The target is a SAM-dependent DNA methyltransferase from Enterococcus, or possibly one domain of it.

Target sequence: MLTSKIVNDLLGVDDSYKAPESLLEKMLDNEERIKLFDEFLKIEQELDRDWFVDHFQEEHSERKRFNQDFTPLPMAELLNKLAGNSRTYFESAAGSGGLLISAWDQNRAEACEHKFDSRAYWYQVEELSDRAVPFLIFNMAIRGMNGVILHGDSLERTFKEVYFIRNDSTEFLKYSEVFVMPKTEIIMAEFGIKKFI

The binder was a nanobody of 116 residues, numbered here sequentially along the chain.

Starting sequence: EVQLVESGGGQVETGGSLRLSCQASGSTSNIIIMAWFRQRPGKEREFVATIMVFPDIETYGSSVKGRFTISRDNAKSTVYLQMNSLKPEDTAVYYCYALGFTGESWGQGTQVTVSS

The two are predicted to dock like this:
């Protein structure tokens, strides 16, 4: 069972407040990311849920003076335009990925007659919170998902970063690669981005 | 890094069809998006079509939607642009484009001329 203390120890931080920044650094480093995933999976193997819900809640209650708004943004009108893929998922306020994980797990269960193939599914999510995005990256990549994370404001269509999560393998339990996308006009057009900030 | 070579351009009459090809070589496993752009005489380069290499998601410019089709042959690292119902305003130099994790690459361009 993962506790906030165990999570902090694995991330090499002494304070839950530091966890998102430390996690992001590890997620963007191929060797550190894989090492971290291997270490978490020695302790917890249940992939059907977000392991970080308790960690967020403990951090939030300890910092009563900080207002952190996780109010879900309305679904953006442009983002249902992923064409030609009946196995697409979209969420405009994903948090650390609780609903995303449930959708992923349901897709796995429904493929039980056939070997589950990560390449058949596309997960496109958006999240405003700087603190949630590193966990969202973790949760998608450890499960071998394919998709993107748009870090920013879904209503204004202004984004800080786009993270590409790729698993081009048929191997069972292969982790995804994580890339920071270049901030180009073609990426803006592809994902309906008005401005990078 | 990634080199792109276009082919298939030429002259065709209004209403005709052409198929452009773009062969990618080098570090092709890095490619995320392949696209076609064009530059019409006296105009700035403009977007024509994209295909995301994985998954296959296609996007088209409004002036070509319904007439042009982008497709890909993963085994040959080749992207195609099927251009149907060509109009004189489609006359342009067509450029292949690839966006990878390490940056952008452009082809040399191929001329398409649509006569009245």
């Amino acid at each position: 069972m993962l506790t906030s203390k165990i999570v902090n120890d694995l991330l090499g931080v002494d304070d839950s407040y530091k966890a998102p920044e430390s996690l992001l650094e590890k997620m963007l480093d191929n060797e550190e990311r894989i090492k971290l995933f291997d270490e978490f999976l020695k302790i917890e193997q249940e992939l059907d849920r977000d392991w970080f819900v308790d960690h967020f809640q403990e951090e939030h209650s300890e910092r009563k003076r900080f207002n952190q708004d996780f109010t879900p943004l309305p679904m953006a009108e442009l983002l249902n335009k992923l064409a030609g893929n009946s196995r697409t998922y979209f969420e405009s306020a994903a948090g650390s990925g609780g609903l995303l994980i449930s959708a992923w797990d349901q897709n796995r269960a429904e493929a039980c007659e056939h070997k589950f193939d990560s390449r058949a599914y596309w997960y496109q999510v958006e999240e405003l919170s700087d603190r949630a995005v590193p966990f969202l990256i973790f949760n998608m990549a450890i499960r071998g998902m394919n998709g993107v994370i748009l870090h920013g404001d879904s209503l204004e269509r202004t984004f800080k970063e786009v993270y590409f999560i790729r698993n081009d393998s048929t191997e069972f339990l292969k982790y995804s690669e994580v890339f920071v996308m270049p901030k180009t006009e073609i990426i803006m057009a592809e994902f309906g981005i008005k401005k990078f900030i | 890094e990634v080199q792109l070579v276009e082919s298939g351009g030429g002259q065709v009459e209004t209403g005709g069809s052409l198929r452009l090809s773009c062969q990618a070589s080098g570090s092709t496993s890095n490619i995320i998006i392949m696209a076609w752009f064009r530059q019409r005489p006296g105009k700035e380069r403009e977007f024509v079509a994209t295909i995301m290499v994985f998954p296959d998601i296609e996007t088209y410019g409004s002036s070509v939607k319904g007439r042009f089709t982008i497709s890909r042959d993963n085994a040959k690292s080749t992207v195609y642009l099927q251009m149907n119902s060509l109009k004189p305003e489609d006359t342009a130099v067509y450029y292949c484009y690839a966006l990878g994790f390490t940056g952008e690459s452009w082809g040399q361009g191929t001329q398409v001329t649509v006569s009245s």

The site on the target combined helical residues (Ile186, Ile187, Glu190, Phe191), strand residues (Trp122, Phe164, Arg166, Phe179) and loop residues (Asn146, Asp168, Met181, Pro182, Thr184). All three of the nanobody's binding loops, CDR1, CDR2 and CDR3, reached it. Every structure and outcome below was computed, with no experiment behind it.

Mutations were always in the binder, and the partners named for its residues belong to the target. Each mutant was built on the best design so far and compared with it.

## Mutant 1: Phe54 to Met, Ile57 to Ser

In CDR2, Phe54 lay against the target's Arg119 and Asn146, while Ile57 grazed Trp122 and Glu190. These mutations made for a better predicted binder, and both were carried forward. Met54 reached Trp122, Asn146 and Asp168, and Ser57 still brushed Glu190. A flexible methionine may have fitted this surface better than a rigid ring, though serine could share the credit.

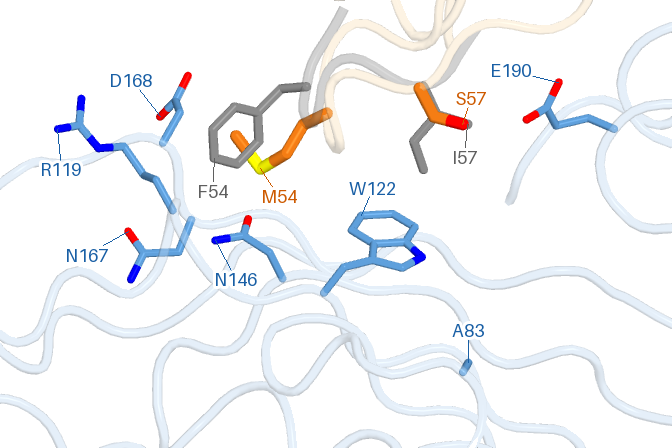
Phe54 to Met and Ile57 to Ser, with old side chains gray, new ones orange, and target residues including Trp122, Asn146 and Glu190 blue. Throughout, dashed lines are the polar contacts of just the one model drawn; some don't hold up in repeat predictions, and the text doesn't count them.

## Mutant 2: Pro55 to Leu, Glu104 to Tyr

Pro55 in CDR2 rested on the target's Trp122, and Glu104 in CDR3 met Thr184. Think of this pair as a large downgrade to predicted binding. Leu55 still touched Trp122, but Tyr104 found no lasting partner. Losing proline's backbone restraint, the Thr184 contact, or both could have been responsible.

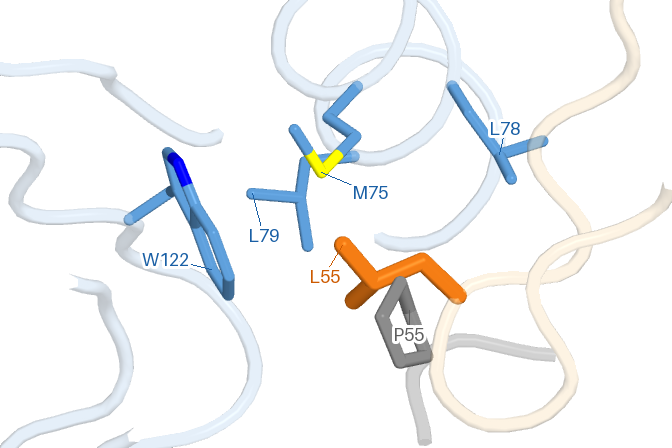
Pro55 to Leu, with target Trp122, Met75, Leu78 and Leu79.

## Mutant 3: Leu99 to Tyr, Phe101 to Tyr

In CDR3, Leu99 contacted the target's Pro182, Ile186 and Ile187, and Phe101 contacted Phe164 and Phe179. The mutant was predicted to grip far less firmly. The binder shifted, and Tyr99 left both isoleucines, meeting Met181 and Pro182 and hydrogen bonding to the Val180 backbone. Tyr101 lost Phe164. The new hydrogen bond apparently could not make up for the lost hydrophobic packing.

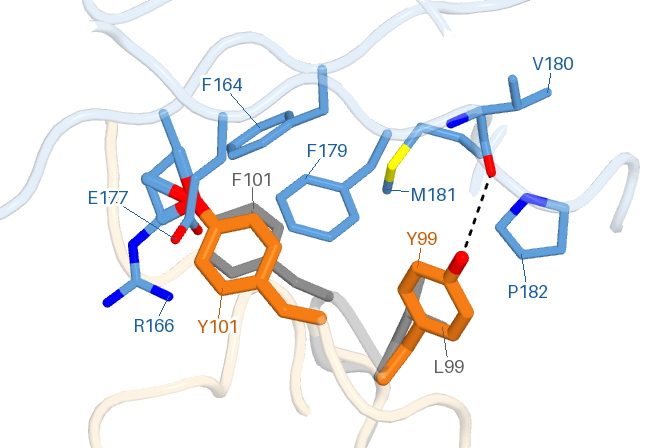
Leu99 to Tyr and Phe101 to Tyr near target Phe164, Phe179 and Val180, with the old binder overlaid on the new pose.

## Mutant 4: Ile33 to Tyr, Phe101 to Trp

Ile33 in CDR1 leaned on the target's Glu190, and Phe101 on Phe164 and Phe179. Computed engagement with the target fell sharply. No reliable pose emerged, so there were no new contacts to read. Both replacements were bulkier, and either may have crowded the interface.

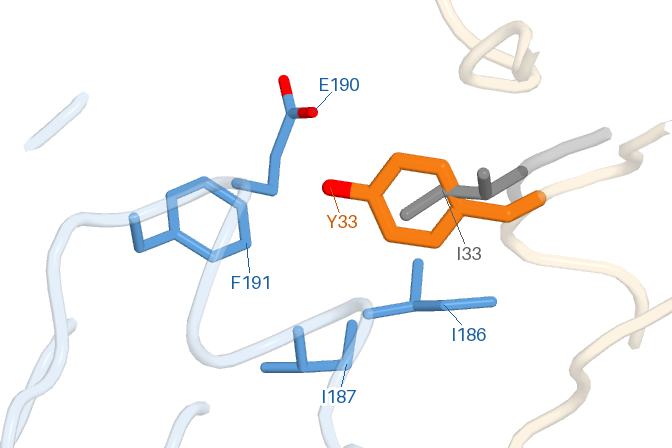
Ile33 to Tyr, with target Ile186, Ile187, Glu190 and Phe191.

## Mutant 5: Ile32 to Pro, Gly100 to Asp

Ile32 in CDR1 touched the target's Phe164 and Met181, while Gly100 in CDR3 skimmed Pro182. The model said these mutations greatly weakened the interface. Pro32 kept only Phe164, Asp100 stayed marginal, and the binder moved, losing the hydrogen bond from its Ser29 backbone to Arg166. Proline may have distorted CDR1, or aspartate may have been unwelcome beside a nonpolar patch.

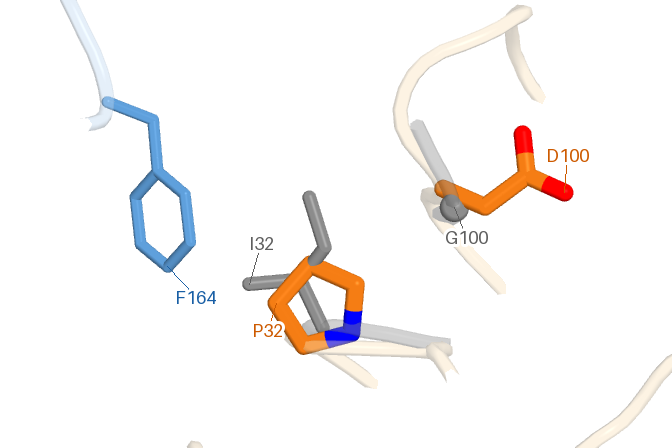
Ile32 to Pro and Gly100 to Asp near target Phe164, with the old binder overlaid on the new pose.

## Mutant 6: Thr59 to Leu, Leu99 to Val

Thr59 in CDR2 just reached the target's Glu190, and Leu99 spanned Pro182, Ile186 and Ile187. The pair made for an essentially unchanged predicted binder and was not kept. Val99 retained only Ile186, while Leu59 settled against Glu190. Either the smaller side chain was tolerated at 99, or gains elsewhere offset its cost.

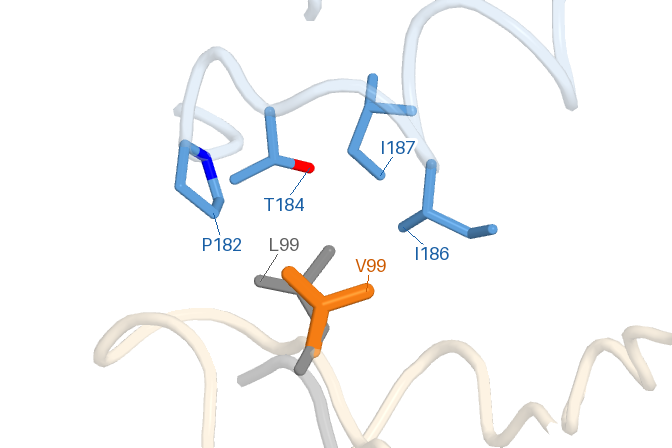
Leu99 to Val, with target Pro182, Ile186 and Ile187.

## Mutant 7: Leu99 to Ile, Glu104 to Ile

Leu99 sat on the target's Pro182 and both helical isoleucines, and Glu104 on Thr184. This mutant was a downgrade to predicted binding. Ile99 lost Ile186, and Ile104 traded Thr184 for Pro182. The altered branching at 99 may have fitted less well, or the polar glutamate may have been the better neighbor for threonine.

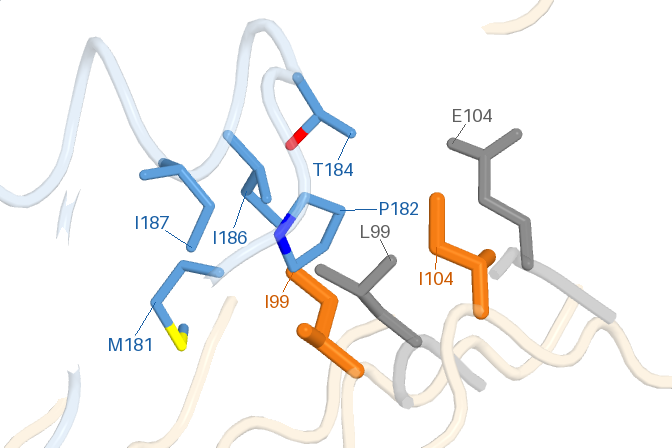
Leu99 to Ile and Glu104 to Ile, with target Pro182, Thr184 and Ile186.

## Mutant 8: Leu99 to Ile, Phe101 to Leu

Leu99 had the same partners as before, and Phe101 bridged the target's Phe164 and Phe179. The resulting binder was expected to hold less firmly. This time Ile99 kept all of leucine's contacts, whereas Leu101 lost Phe164. That suggested a ring was useful for spanning the two aromatic residues, although the mutations were not separated.

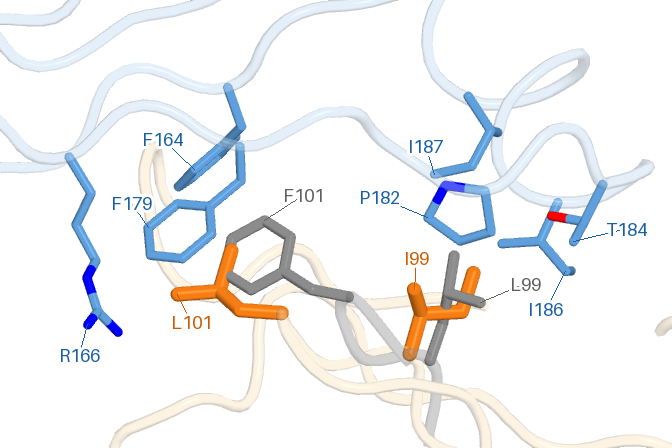
Leu99 to Ile and Phe101 to Leu, with target Phe164, Phe179 and Pro182.

## Mutant 9: Asn30 to Ser, Pro55 to Leu

Asn30 in CDR1 grazed the target's Arg166, and Pro55 lay on Trp122. Predicted engagement was reduced. Ser30 made no steady contact, and Leu55 again kept Trp122. With so little change in contacts, and leucine faring poorly a second time, proline's effect on loop shape was a plausible explanation.

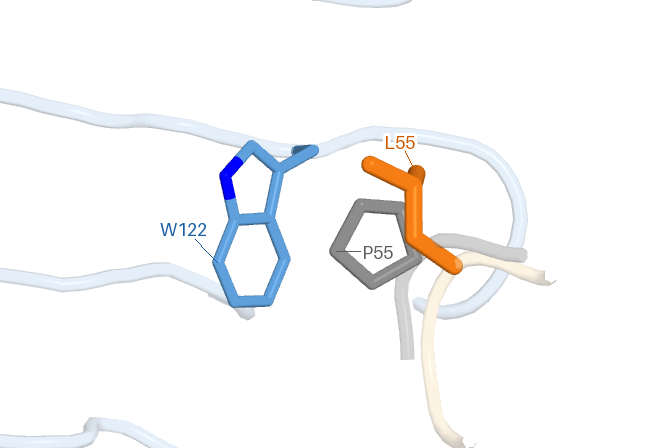
Pro55 to Leu, with target Trp122.

## Mutant 10: Ile33 to Thr, Glu104 to Arg

Ile33 contacted the target's Glu190, and Glu104 contacted Thr184. According to the model, the interface became much weaker. The binder could not be placed with confidence. Threonine removed hydrophobic surface near the target helix and arginine reversed a charge, so either could have done the damage.

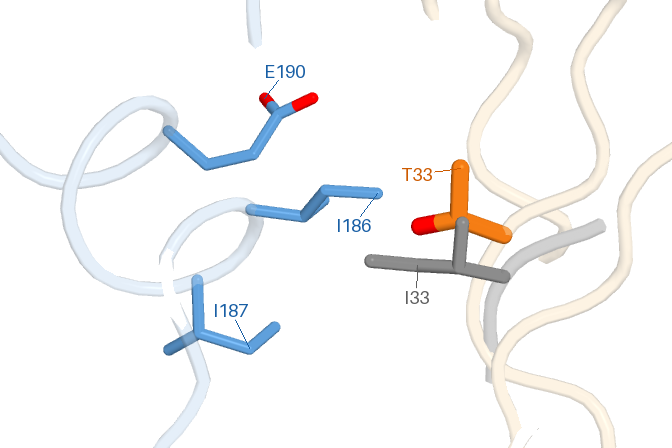
Ile33 to Thr, with target Ile186, Ile187 and Glu190.

## Mutant 11: Asn30 to Asp, Ile32 to Val

Asn30 brushed the target's Arg166, and Ile32 covered Phe164 and Met181. These mutations made for about the same predicted binding and were left behind. Val32 preserved both contacts, suggesting that a slightly smaller hydrophobic side chain sufficed. Asp30 only skimmed Arg166, despite their opposite charges.

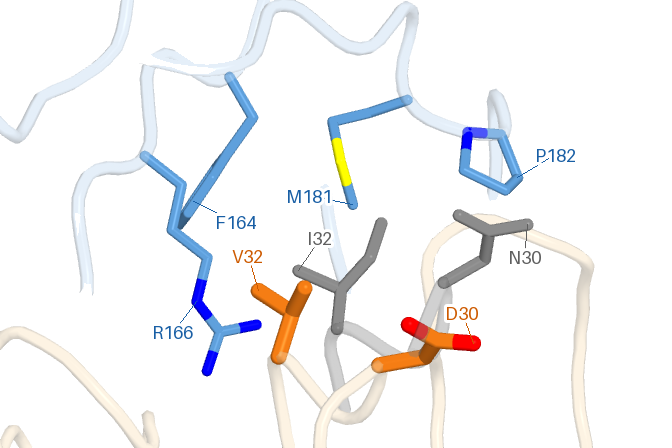
Asn30 to Asp and Ile32 to Val, with target Phe164, Arg166 and Met181.

## Mutant 12: Met54 to Phe, Ser57 to Ala

Met54 touched the target's Trp122, Asn146 and Asp168, and Ser57 lay just within reach of Glu190. Count this pair as a downgrade in the prediction. Phe54 exchanged Asp168 for Arg119, and Ala57 stayed close to Glu190 but had no hydroxyl to offer. This agreed with mutant 1, still without showing which position mattered more.

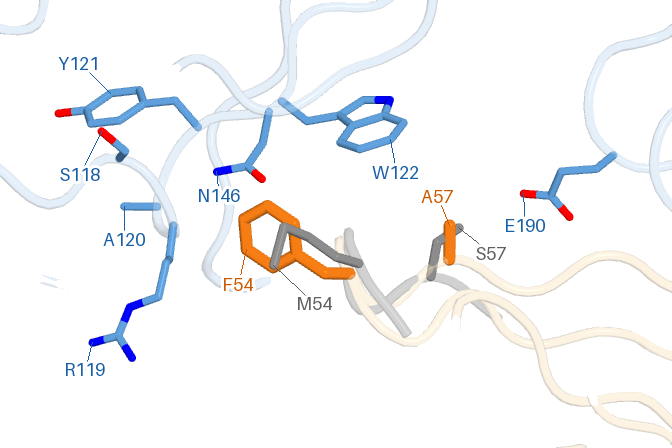
Met54 to Phe and Ser57 to Ala, with target Arg119, Trp122, Asn146 and Glu190.

## Mutant 13: Pro55 to Ile, Leu99 to Phe

Pro55 met the target's Trp122, and Leu99 met Pro182, Ile186 and Ile187. The modelled grip was far weaker. Ile55 kept Trp122, but the binder shifted, and Phe99 left the isoleucines for Met181 and Pro182, much as tyrosine had. An aromatic ring seemed too large for this spot, though losing proline may also have hurt.

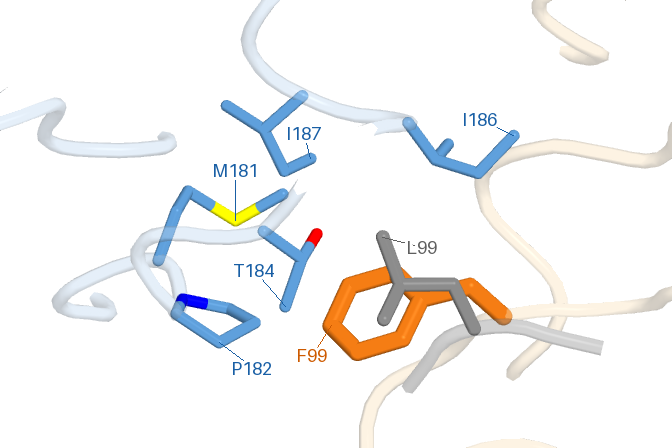
Leu99 to Phe, with target Met181, Pro182, Ile186 and Ile187.

## Mutant 14: Ile33 to Leu, Asp56 to Gly

Ile33 rested against the target's Glu190, while Asp56 in CDR2 had no steady partner. Predicted engagement improved, and this became the best design so far. Leu33 lay against Ile186, a better chemical match for a hydrocarbon side chain. Binder Ile32 gained Pro182, and Met54 gained Arg166. Gly56 had no stable contact, but might have helped by easing the loop's turn.

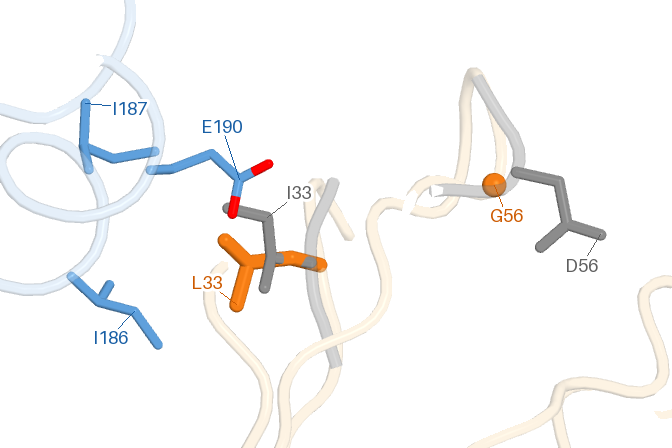
Ile33 to Leu and Asp56 to Gly, with target Ile186, Ile187 and Glu190.

## Mutant 15: Asn30 to Asp, Phe101 to Tyr

Asn30 now had no regular contact, and Phe101 still joined the target's Phe164 and Phe179. The model reported a greatly weakened interface. Asp30 grazed Arg166, and Tyr101 added Arg166 to its partners, but the binder shifted and its Met54 lost Arg166 and Asp168. Since Asp30 had been tolerated in mutant 11, the tyrosine hydroxyl was the likelier cause.

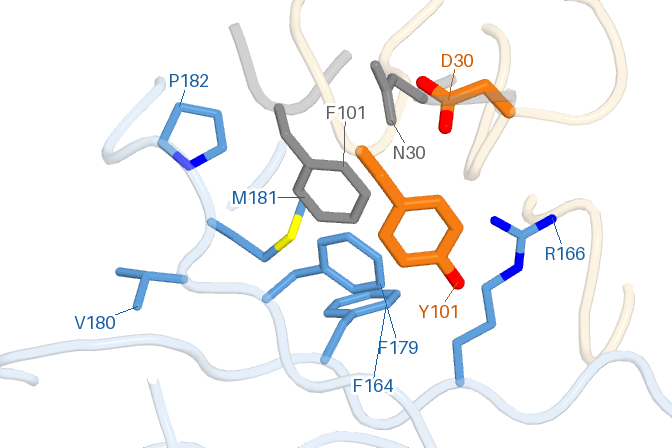
Asn30 to Asp and Phe101 to Tyr, with target Phe164, Arg166 and Phe179.

## Mutant 16: Ile32 to Ser, Phe101 to Tyr

Ile32 lay on the target's Met181 and Pro182, and Phe101 on Phe164 and Phe179. The pair made for a worse predicted binder. Ser32 touched only Phe164. Tyr101 added Arg166 and Met181, yet binder Met54 again lost Arg166 and Asp168. Tyrosine may have disturbed the neighboring fit, and serine probably covered the hydrophobic patch poorly.

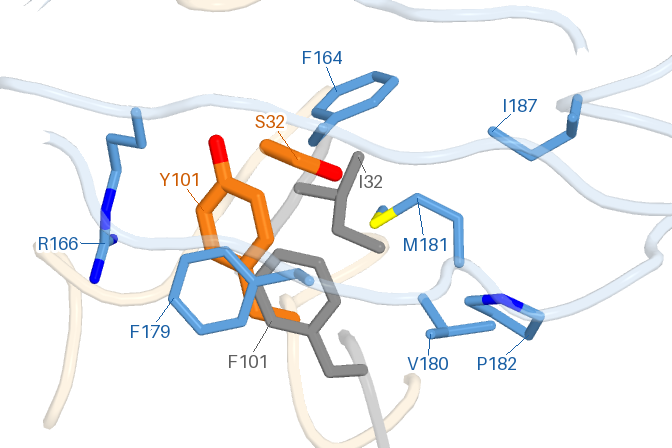
Ile32 to Ser and Phe101 to Tyr, with target Phe164, Phe179, Met181 and Pro182.

## Mutant 17: Pro55 to Trp, Ser57 to Met

Pro55 contacted the target's Trp122, and Ser57 by now hydrogen bonded to Glu190. These mutations amounted to a large downgrade in computed binding. Trp55 spread over Arg87, Ala120, Tyr121 and Trp122, while Met57 made only glancing contacts. The wider footprint apparently did not repay the loss of proline's rigidity and serine's hydrogen bond.

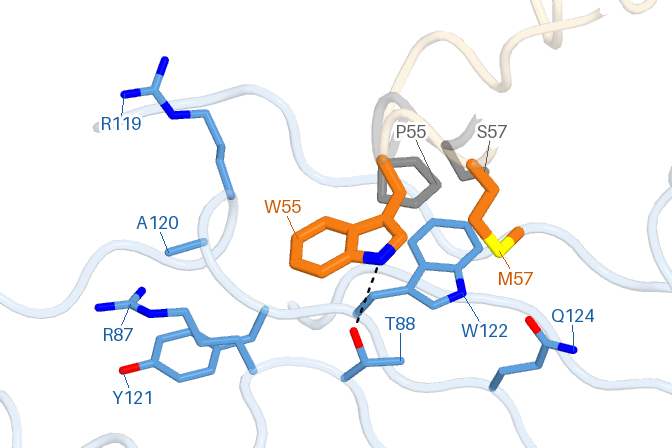
Pro55 to Trp and Ser57 to Met, with target Arg87, Tyr121, Trp122 and Gln124.

## Mutant 18: Thr28 to Ile, Asn30 to Asp

Neither Thr28 nor Asn30, both in CDR1, touched the target steadily. The mutant was predicted to grip more firmly, and both mutations were kept. Ile28 and Asp30 also lacked steady partners, so the contacts did not explain the gain.

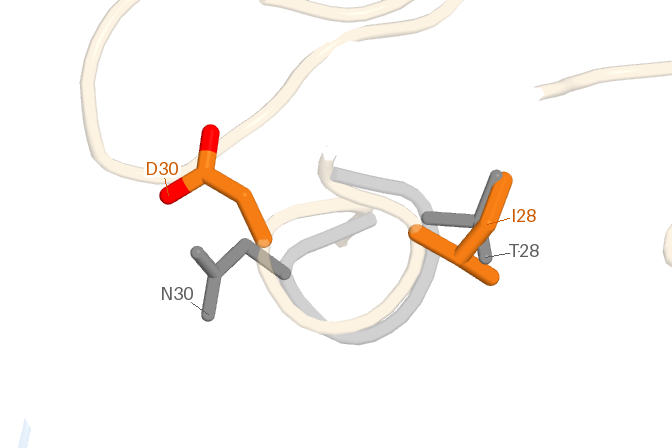
Thr28 to Ile and Asn30 to Asp, with the old binder overlaid on the new pose and no target residue near enough to draw.

## What this target wants from a binder

Mutant 18 was the best design overall, with a confidently modelled interface and far better predicted binding than the start. It carried Thr28 to Ile, Asn30 to Asp, Ile33 to Leu, Phe54 to Met, Asp56 to Gly and Ile57 to Ser.

Final sequence: EVQLVESGGGQVETGGSLRLSCQASGSISDIILMAWFRQRPGKEREFVATIMVMPGSETYGSSVKGRFTISRDNAKSTVYLQMNSLKPEDTAVYYCYALGFTGESWGQGTQVTVSS

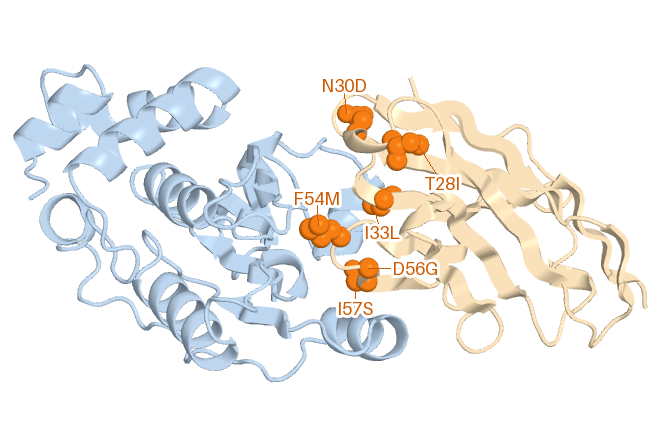
The final complex, with the target pale blue, the binder pale orange, and side chains that differ from the start as orange spheres.

The predictions favored medium-sized aliphatic side chains on the hydrophobic patch formed by the target's Met181, Pro182, Ile186 and Ile187. Binder Ile32, Leu33 and Leu99 supplied these, with Thr50 and Tyr97 also against Ile186. Valine appeared tolerable at 32 and possibly at 99. Binder Phe101 bridged the target's Phe164 and Phe179, and the Ser29 backbone hydrogen bonded to Arg166.

In CDR2, the predictions favored flexible Met54 and rigid Pro55 at the target's Trp122, and a small polar Ser57 to hydrogen bond with Glu190. Binder Met52 lay against Glu190 and Phe191.

Because mutations came in pairs, the warnings are inferences. The predictions argued against aromatic rings at binder positions 33 and 99, against proline or serine at 32 and threonine at 33, and against replacing Pro55, Phe101 or Glu104. Extra contacts were not worth pursuing when they came with a disturbed fit elsewhere.